The binder covers a patch of NrdH-redoxin, a small redox protein from Micrococcaceae, made up of one side of a helix, the adjoining β-strands and nearby loops. The binder is a nanobody (VHH) of 113 residues, numbered sequentially along the chain rather than by an antibody scheme. All structures and effects described here come from computation, with no experimental measurement.

Target sequence: MTINLYTPAEGCVQCNATIRTLDKLGVKYNKFTADPAEDVDGLLGEAIRERAAQGNLGQQFPFVQIFNEEHELTAEWCGNRPDMIATHVQAAL

Starting nanobody: QVQLVESGGGLVQPGRSLRLSCAASGYKLQGQPMAWYRQAPGKQRELVASIFVYLIIYYADSVKGRFTISRDNGKNTVYLQMNSLKPEDTAVYYCNVKKLDYWGQGTQVTVSS

Predicted starting complex, target first:
Amino acid sequence: MTINLYTPAEGCVQCNATIRTLDKLGVKYNKFTADPAEDVDGLLGEAIRERAAQGNLGQQFPFVQIFNEEHELTAEWCGNRPDMIATHVQAAL
Amino acid sequence: QVQLVESGGGLVQPGRSLRLSCAASGYKLQGQPMAWYRQAPGKQRELVASIFVYLIIYYADSVKGRFTISRDNGKNTVYLQMNSLKPEDTAVYYCNVKKLDYWGQGTQVTVSS
């Protein structure tokens, strides 16, 4: 299971809450920041917003993706979603 | 040695489609941010589309809904499917691995009635 977490560069209360929940579960995750230093063109944040809009997921950070061992997307969401973490992360442990 | 080879350009009528290919050798494209750029005569080179890791994709507004970027990791190739082509799409198209400041010869796309 691969967990990808996309956050703004600064100031994200829902990101911190999501991170605390994942850390409490003892799971590993990849963190990507919508920061020009981590994305040469500075377009990662715009691309994330577009994907979230296309899926009707909302626009609040963090953006979260869950992949299985076959690298298939199994869930994605925006914002702090303890229900989604319980369903797609905790239940899969 | 790294090489990027663009292909699939040509002369087509407005409203038609082309698929461009960017094949890489000496470098694995899987997991790497990739982009297509274009440059028309007398204009600055502009970003057309980018493919990032994990299904995250960017399109310039001028091509959104008409162009589709994709990747085939088995063939180490990135594609640009260009539908509903317009004369304004006439340009030399380049693929680029964002971390490698490398530009090949490009492939010419000409859209003319």

In the starting model, most contacts come from the nanobody's CDR2. Phe52, Ile56 and Tyr58 lie along the target's helix, among Leu43, Leu44, Glu46, Ala47 and Ile48. Tyr54 reaches the target's strands at Asn4, Phe32, Gln65 and Phe67, while Leu55 meets its Arg51, Phe67 and Leu73. Outside CDR2, the binder's Leu47 touches target Leu43, and its Lys98 forms a salt bridge with target Asp41. Each round mutates the working design, the best so far, and is compared with it.

## Round 1: position 58

With asparagine in place of the binder's Tyr58, computed binding goes down. The tyrosine rests against Leu43 and Glu46 on the target's helix, whereas the variant cannot be placed reliably on the target. A short amide probably cannot cover the surface that the ring does. The starting nanobody remains the working design.

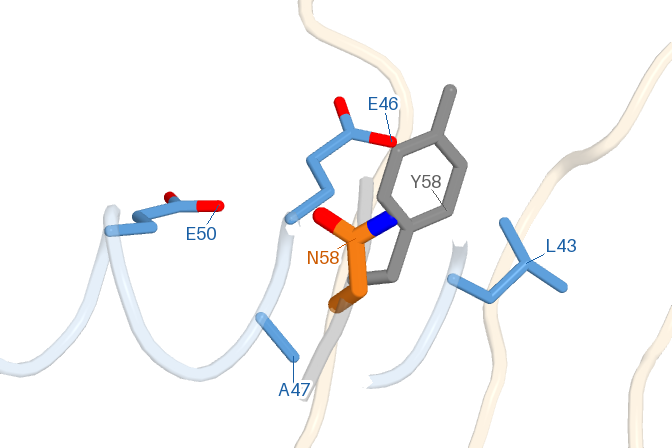
Asparagine in place of Tyr58 near target Leu43, Glu46, Ala47 and Glu50, with the old side chain gray, the new one orange and target residues blue. These views use one predicted model apiece and draw its polar contacts as dashes; the discussion ignores those that don't recur across predictions.

## Round 2: positions 30 and 53

Serine in place of Gln30 in CDR1, together with asparagine in place of Val53 in CDR2, is predicted to be neutral. Neither original residue has a lasting contact, nor does the serine, but Asn53 hydrogen-bonds to target Tyr6.

The pose shifts. The binder's Tyr37 gains a hydrogen bond to target Asp41, its Phe52 trades target Leu43 and Ala47 for Tyr6 and Phe32, and its Tyr54 leaves target Asn4. Gains and losses may cancel, and neither mutation is kept.

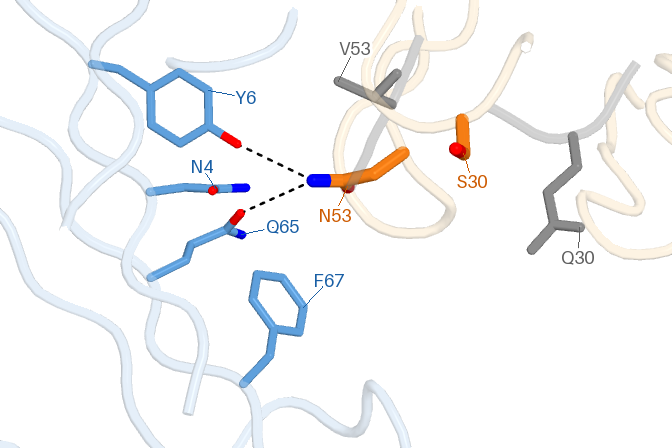
Asparagine in place of Val53 and serine in place of Gln30, with target Asn4, Tyr6, Gln65 and Phe67.

## Round 3: positions 50 and 57

CDR2 takes phenylalanine in place of both Ser50 and Ile57, and the variant ranks better. Ser50 has no steady partner, whereas Phe50 packs against the target's Leu43, Leu44 and Ala47, a nonpolar patch well suited to a large ring. The binder's Phe52 gives up Leu43 and Ala47 and turns to target Tyr6 and Phe32.

Position 57 only grazes Ala47 with either side chain. The contacts point toward position 50, but this round cannot separate the mutations. Both enter the working design.

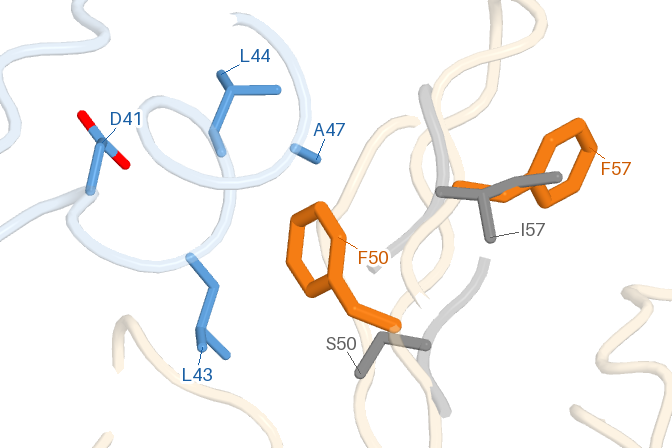
Phenylalanine in place of Ser50 and Ile57, with target Asp41, Leu43, Leu44 and Ala47.

## Round 4: positions 50 and 58

Computed binding goes down sharply with isoleucine in place of both Phe50 and Tyr58. Phe50 covers the target's Leu43, Leu44 and Ala47, and Tyr58 now lies against its Glu46 and Glu50. Without the rings, no dependable pose emerges. Isoleucine is hydrophobic but shorter and β-branched, so it may fit the helix poorly at either site. The pair is dropped.

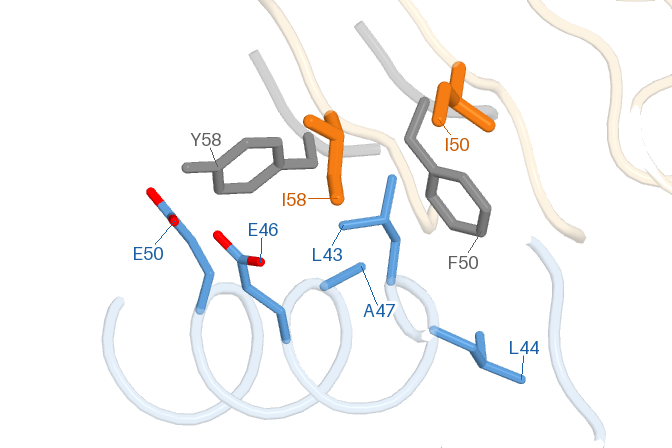
Isoleucine in place of Tyr58 and Phe50, with target Leu43, Leu44, Glu46, Ala47 and Glu50.

## Round 5: position 50

Methionine in place of Phe50 ranks worse. It holds on to target Leu43 but loses Leu44 and Ala47, and the binder's Phe52 returns to Leu43 and Ala47 at the expense of target Tyr6 and Phe32. A flexible chain seems to fill this patch less well than a broad ring, which may also free Phe52 to reach the strands. Phe50 stays.

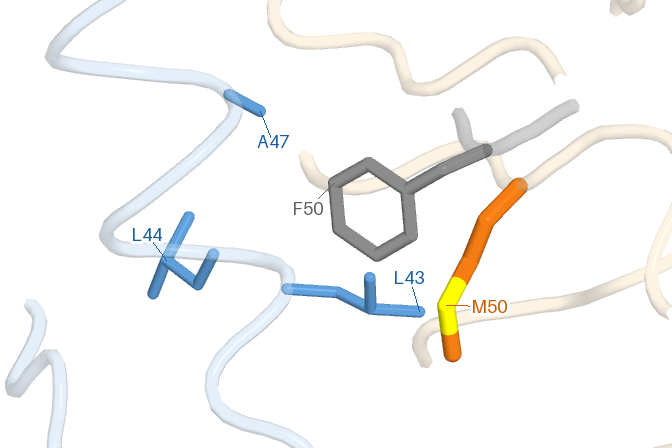
Methionine in place of Phe50, with target Leu43, Leu44 and Ala47.

## Round 6: positions 52 and 54

Proline in place of both Phe52 and Tyr54 is predicted to be strongly deleterious. Phe52 contacts the target's Tyr6, Phe32 and Leu44, while Tyr54 contacts its Asn4, Phe32 and Phe67 and makes a backbone hydrogen bond to Gln65. The variant has no well-defined placement. Besides removing the rings, proline restricts the backbone and lacks an amide hydrogen, so CDR2 may be distorted. Neither is retained.

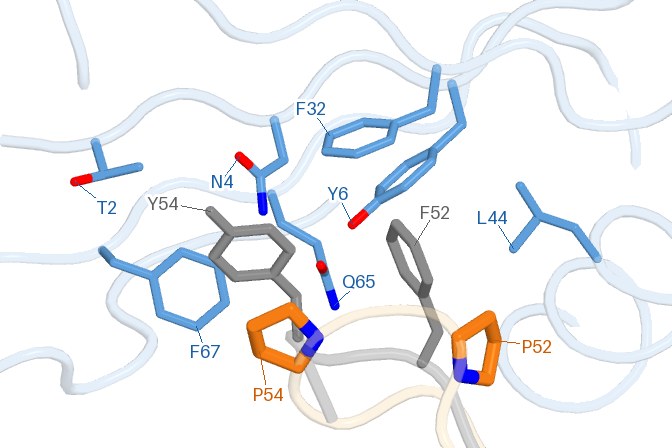
Proline in place of Tyr54 and Phe52, with target residues including Asn4, Tyr6, Phe32, Leu44, Gln65 and Phe67.

## Round 7: position 54

Arginine in place of Tyr54 leaves computed binding about level. It keeps the backbone hydrogen bond to target Gln65 and the contact with Phe67, and exchanges Asn4 and Phe32 for packing and a hydrogen bond with His71. The binder's Lys98 forms a salt bridge with target Asp41, while Leu55 loses target Phe67 and Ile56 loses target Ala47. A long side chain with a polar tip can apparently stand in for the ring, but without a gain Tyr54 stays.

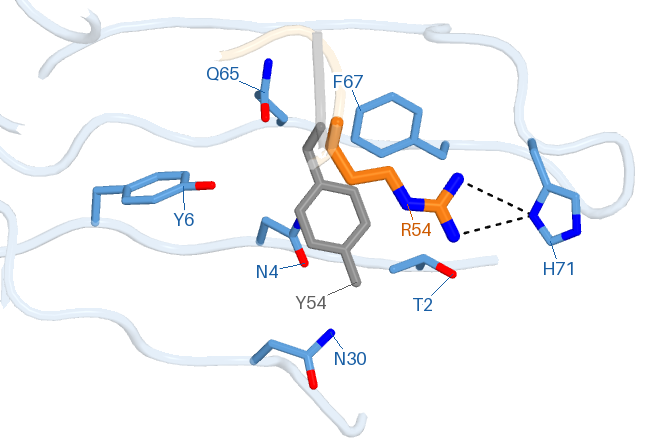
Arginine in place of Tyr54, with target residues including Asn4, Gln65, Phe67 and His71.

## Round 8: position 50

The variant with asparagine in place of Phe50 ranks far worse. The ring's packing with target Leu43, Leu44 and Ala47 gives way to a model with no trustworthy pose. Those side chains offer an amide no hydrogen-bond partners, so both its polarity and its small size probably count against it. The working design is unchanged.

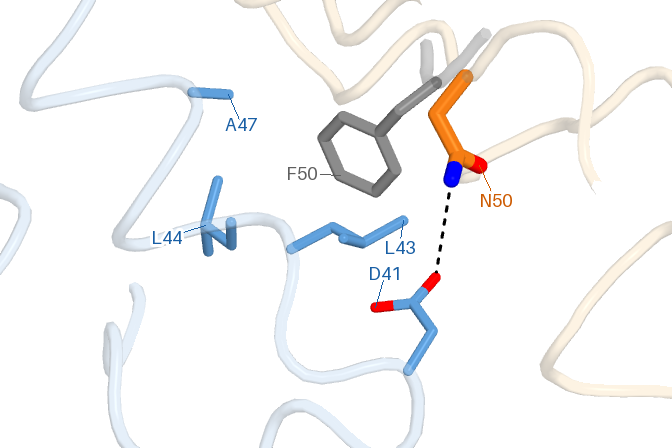
Asparagine in place of Phe50, with target Asp41, Leu43, Leu44 and Ala47.

## Round 9: position 56

Computed binding goes up with leucine in place of Ile56. Isoleucine touches the target's Ala47 and Ile48; leucine keeps both and also reaches Tyr6 and Arg51. The two are isomers, so shape is the likely explanation. Leucine branches one carbon farther from the backbone, which may carry its bulk deeper between the target's helix and strands. Leu56 joins the working design.

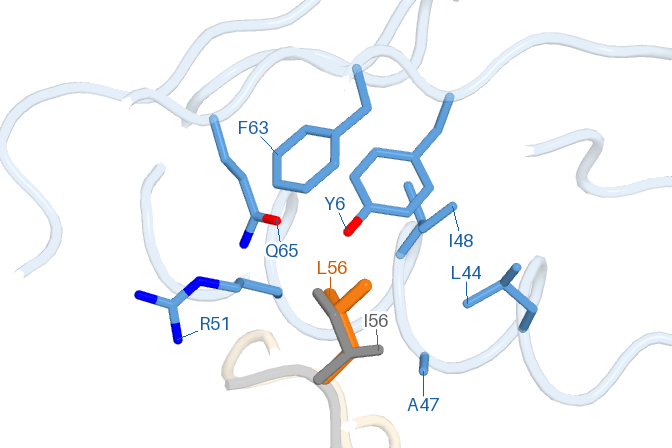
Leucine in place of Ile56, with target residues including Tyr6, Ala47, Ile48, Arg51 and Phe63.

## Round 10: positions 56 and 98

Valine in place of Leu56, combined with leucine in place of Lys98 in CDR3, ranks much worse. Leu56 sits among the target's Tyr6, Ala47, Ile48 and Arg51, and Lys98 rests on its Val40; the variant's position is left uncertain. Valine may be too short, and Leu98 removes a positive charge near target Asp41. Either could be responsible, and both are discarded.

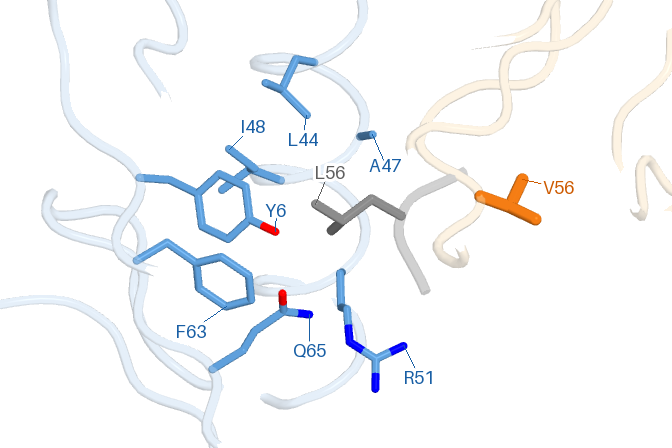
Valine in place of Leu56, laid onto the earlier design's pose, with target residues including Tyr6, Ala47, Ile48 and Arg51.

## Round 11: positions 54 and 58

Phenylalanine in place of Tyr54 and aspartate in place of Tyr58 are together predicted to be highly deleterious. Tyr54 lies on the target's strands and Tyr58 against its Leu43, Glu46 and Ala47, but no convincing pose is found for the variant. Position 54 loses only a hydroxyl, whereas position 58 loses its ring and brings a negative charge toward Glu46. The aspartate is the likelier cause, though it is not tested alone. Both tyrosines remain.

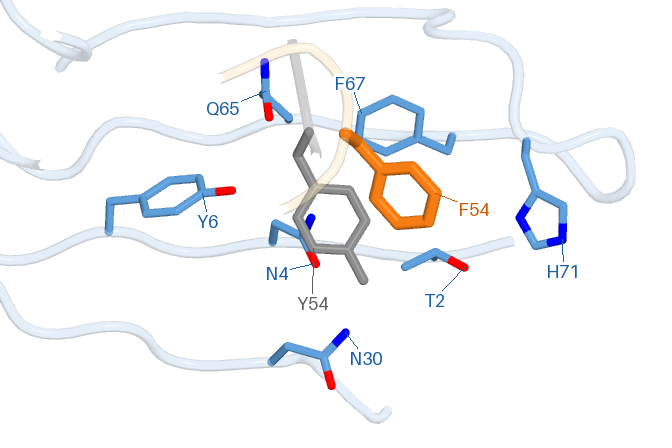
Phenylalanine in place of Tyr54, with target residues including Asn4, Gln65, Phe67 and His71.

## Round 12: position 53

Asparagine in place of Val53, this time alone, is predicted to be beneficial. Valine has no stable contact, and asparagine only brushes the target's Tyr6 and Gln65. The binder's Tyr54 leaves target Asn4, Phe32 and Gln65 and gains a hydrogen bond to the backbone of His71.

Such light contact does not fully explain the gain; asparagine may act through the loop's conformation. The neutral result in round 2 came with Ser30 and an earlier CDR2, so context seems to matter. Asn53 is carried forward.

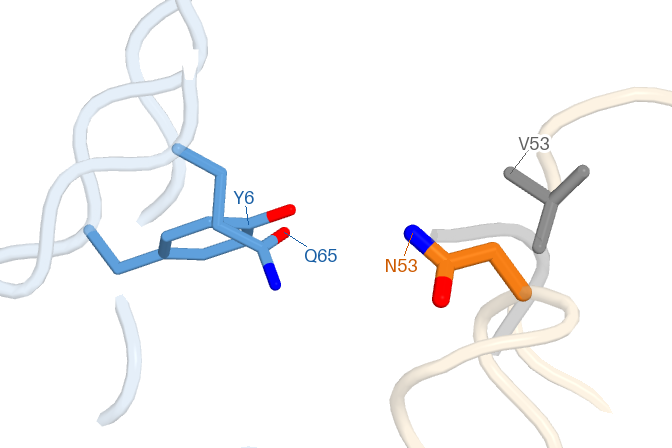
Asparagine in place of Val53, with target Tyr6 and Gln65.

## Round 13: position 50

With serine in place of Phe50, restoring the starting residue, computed binding goes down steeply. Serine scarcely reaches target Leu43 and leaves Leu44 and Ala47, and the binder's Tyr58 also loses Ala47. This reversion isolates the value of Phe50 in the working design, probably as cover for the nonpolar side of the helix. The phenylalanine is kept.

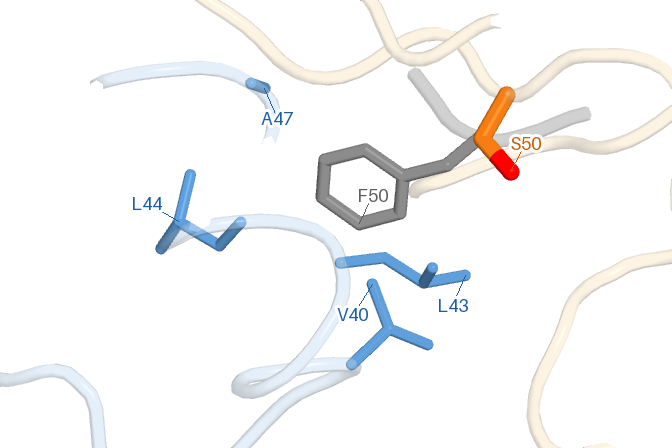
Serine in place of Phe50, with target Val40, Leu43, Leu44 and Ala47.

## Round 14: position 54

Glutamine in place of Tyr54 ranks about the same. Tyrosine packs against target Phe67 and hydrogen-bonds to the backbone of His71 and Leu73, while glutamine merely skims His71. The binder's Leu55 gains a backbone hydrogen bond to target Arg51, which may compensate. As with arginine, the ring appears replaceable, but the working design keeps Tyr54.

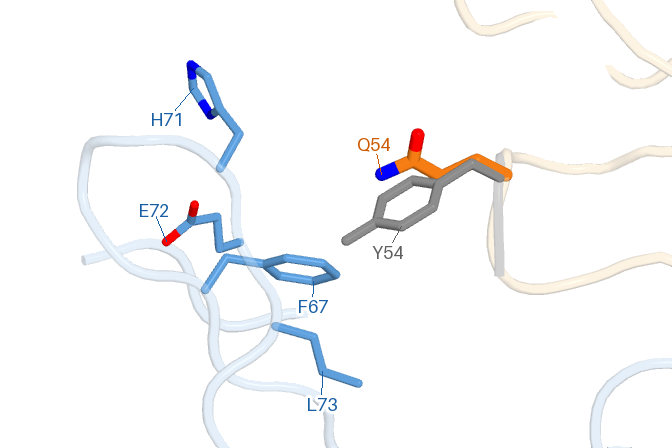
Glutamine in place of Tyr54, with target Phe67, His71, Glu72 and Leu73.

## Round 15: positions 33 and 57

Leucine in place of Pro33 in CDR1, along with isoleucine in place of Phe57, produces a variant that ranks far worse. Pro33 lightly touches target Val40, and leucine makes no steady contact. Either residue at position 57 just grazes target Ala47 and Glu50.

The larger changes lie elsewhere. Asn53 gains a hydrogen bond to target Tyr6, but Tyr54 loses target Phe67 and its bond to His71, and Tyr58 loses target Ala47. The effect appears indirect, and the pair is set aside.

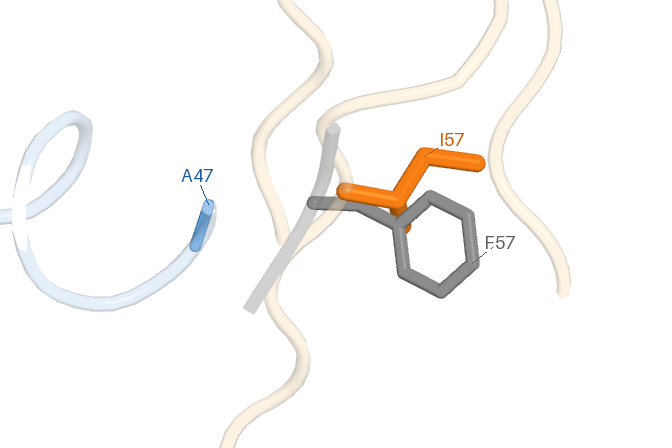
Isoleucine in place of Phe57, with target Ala47.

## Round 16: position 33

On its own, leucine in place of Pro33 is predicted to be severely deleterious. No reliable pose remains, which the proline's faint contact with target Val40 cannot explain. Its rigid ring may hold CDR1 and the neighbouring CDR2 in shape. This mutation could account for the loss in round 15, leaving the contribution of Phe57 unresolved. Pro33 stays.

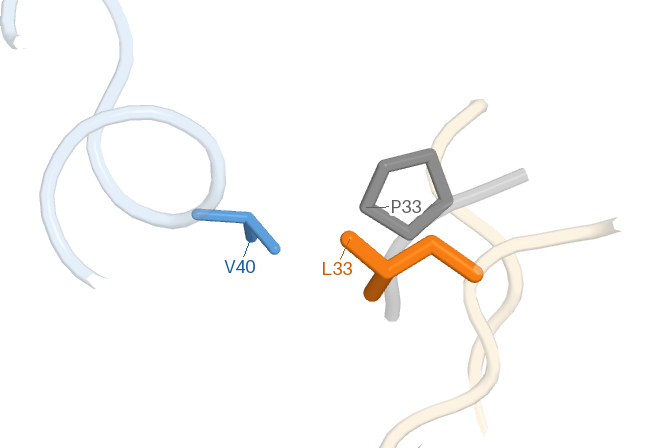
Leucine in place of Pro33, with target Val40.

## Round 17: positions 52 and 100

Computed binding goes down heavily with valine in place of Phe52 and aspartate in place of Leu100 in CDR3. Valine retains target Tyr6 but loses Phe32 and Leu44, and position 100 has no steady contact before or after.

The binder's Gln30 gains packing and a hydrogen bond with target His71, and Pro33 meets target Phe32. However, Leu47 loses target Leu43, Tyr54 its bond to His71, and Leu55 target Phe67. The missing ring is a plausible cause, although the aspartate may contribute. Neither mutation is kept.

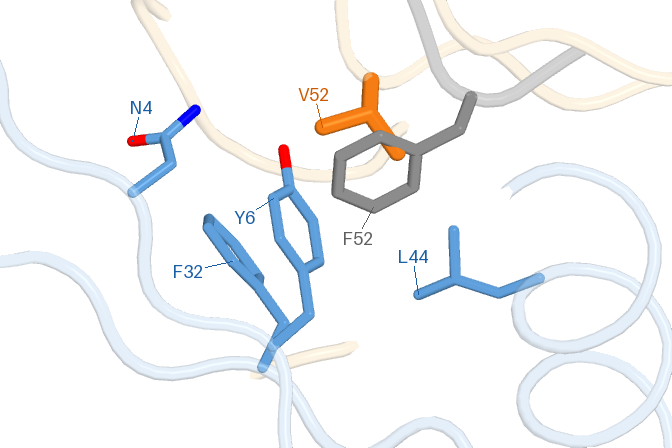
Valine in place of Phe52, with target Asn4, Tyr6, Phe32 and Leu44.

## The resulting design

The best design overall carries Phe50, Asn53, Leu56 and Phe57, all in CDR2. It ranks far better than the starting nanobody, and its predicted interface is moderately confident.

Final nanobody: QVQLVESGGGLVQPGRSLRLSCAASGYKLQGQPMAWYRQAPGKQRELVAFIFNYLLFYYADSVKGRFTISRDNGKNTVYLQMNSLKPEDTAVYYCNVKKLDYWGQGTQVTVSS

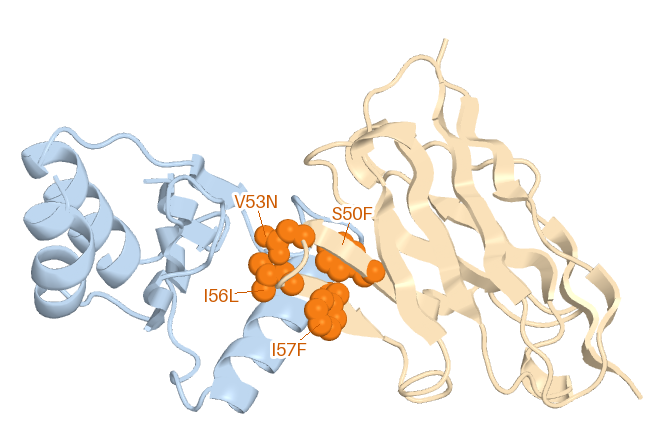
The whole final complex, with the target pale blue, the binder pale orange and the side chains that differ from the start as orange spheres.

## What this target wants

The predictions favor large hydrophobic side chains along the target's helix and between it and the strands. At binder position 50, phenylalanine covers target Leu43, Leu44 and Ala47 and outranks methionine, asparagine and serine. At 56, leucine is preferred to isoleucine and reaches target Tyr6, Ala47, Ile48, Arg51 and Phe63. Tyr58 is favored over asparagine against target Glu46, Ala47 and Glu50. Phe52 spans target Tyr6, Phe32 and Leu44, though it is never replaced alone.

Around this core, the binder's Leu55 meets target Arg51, Phe67 and Leu73, Leu47 meets Leu43, and Lys98 meets Val40. Polar support comes from framework Tyr37, hydrogen-bonded to target Asp41, and framework Lys64, in a salt bridge with target Glu50. Position 54 accepts tyrosine, arginine or glutamine, asparagine is favored at 53 in the later design, and the role of Phe57 remains open.

The predictions argue against small or polar residues at 50 and against leucine in place of Pro33. On the weaker evidence of paired mutations, they also discourage β-branched residues at 50, 52, 56 and 58, prolines at 52 and 54, and a negative charge at 58 beside the target's glutamates.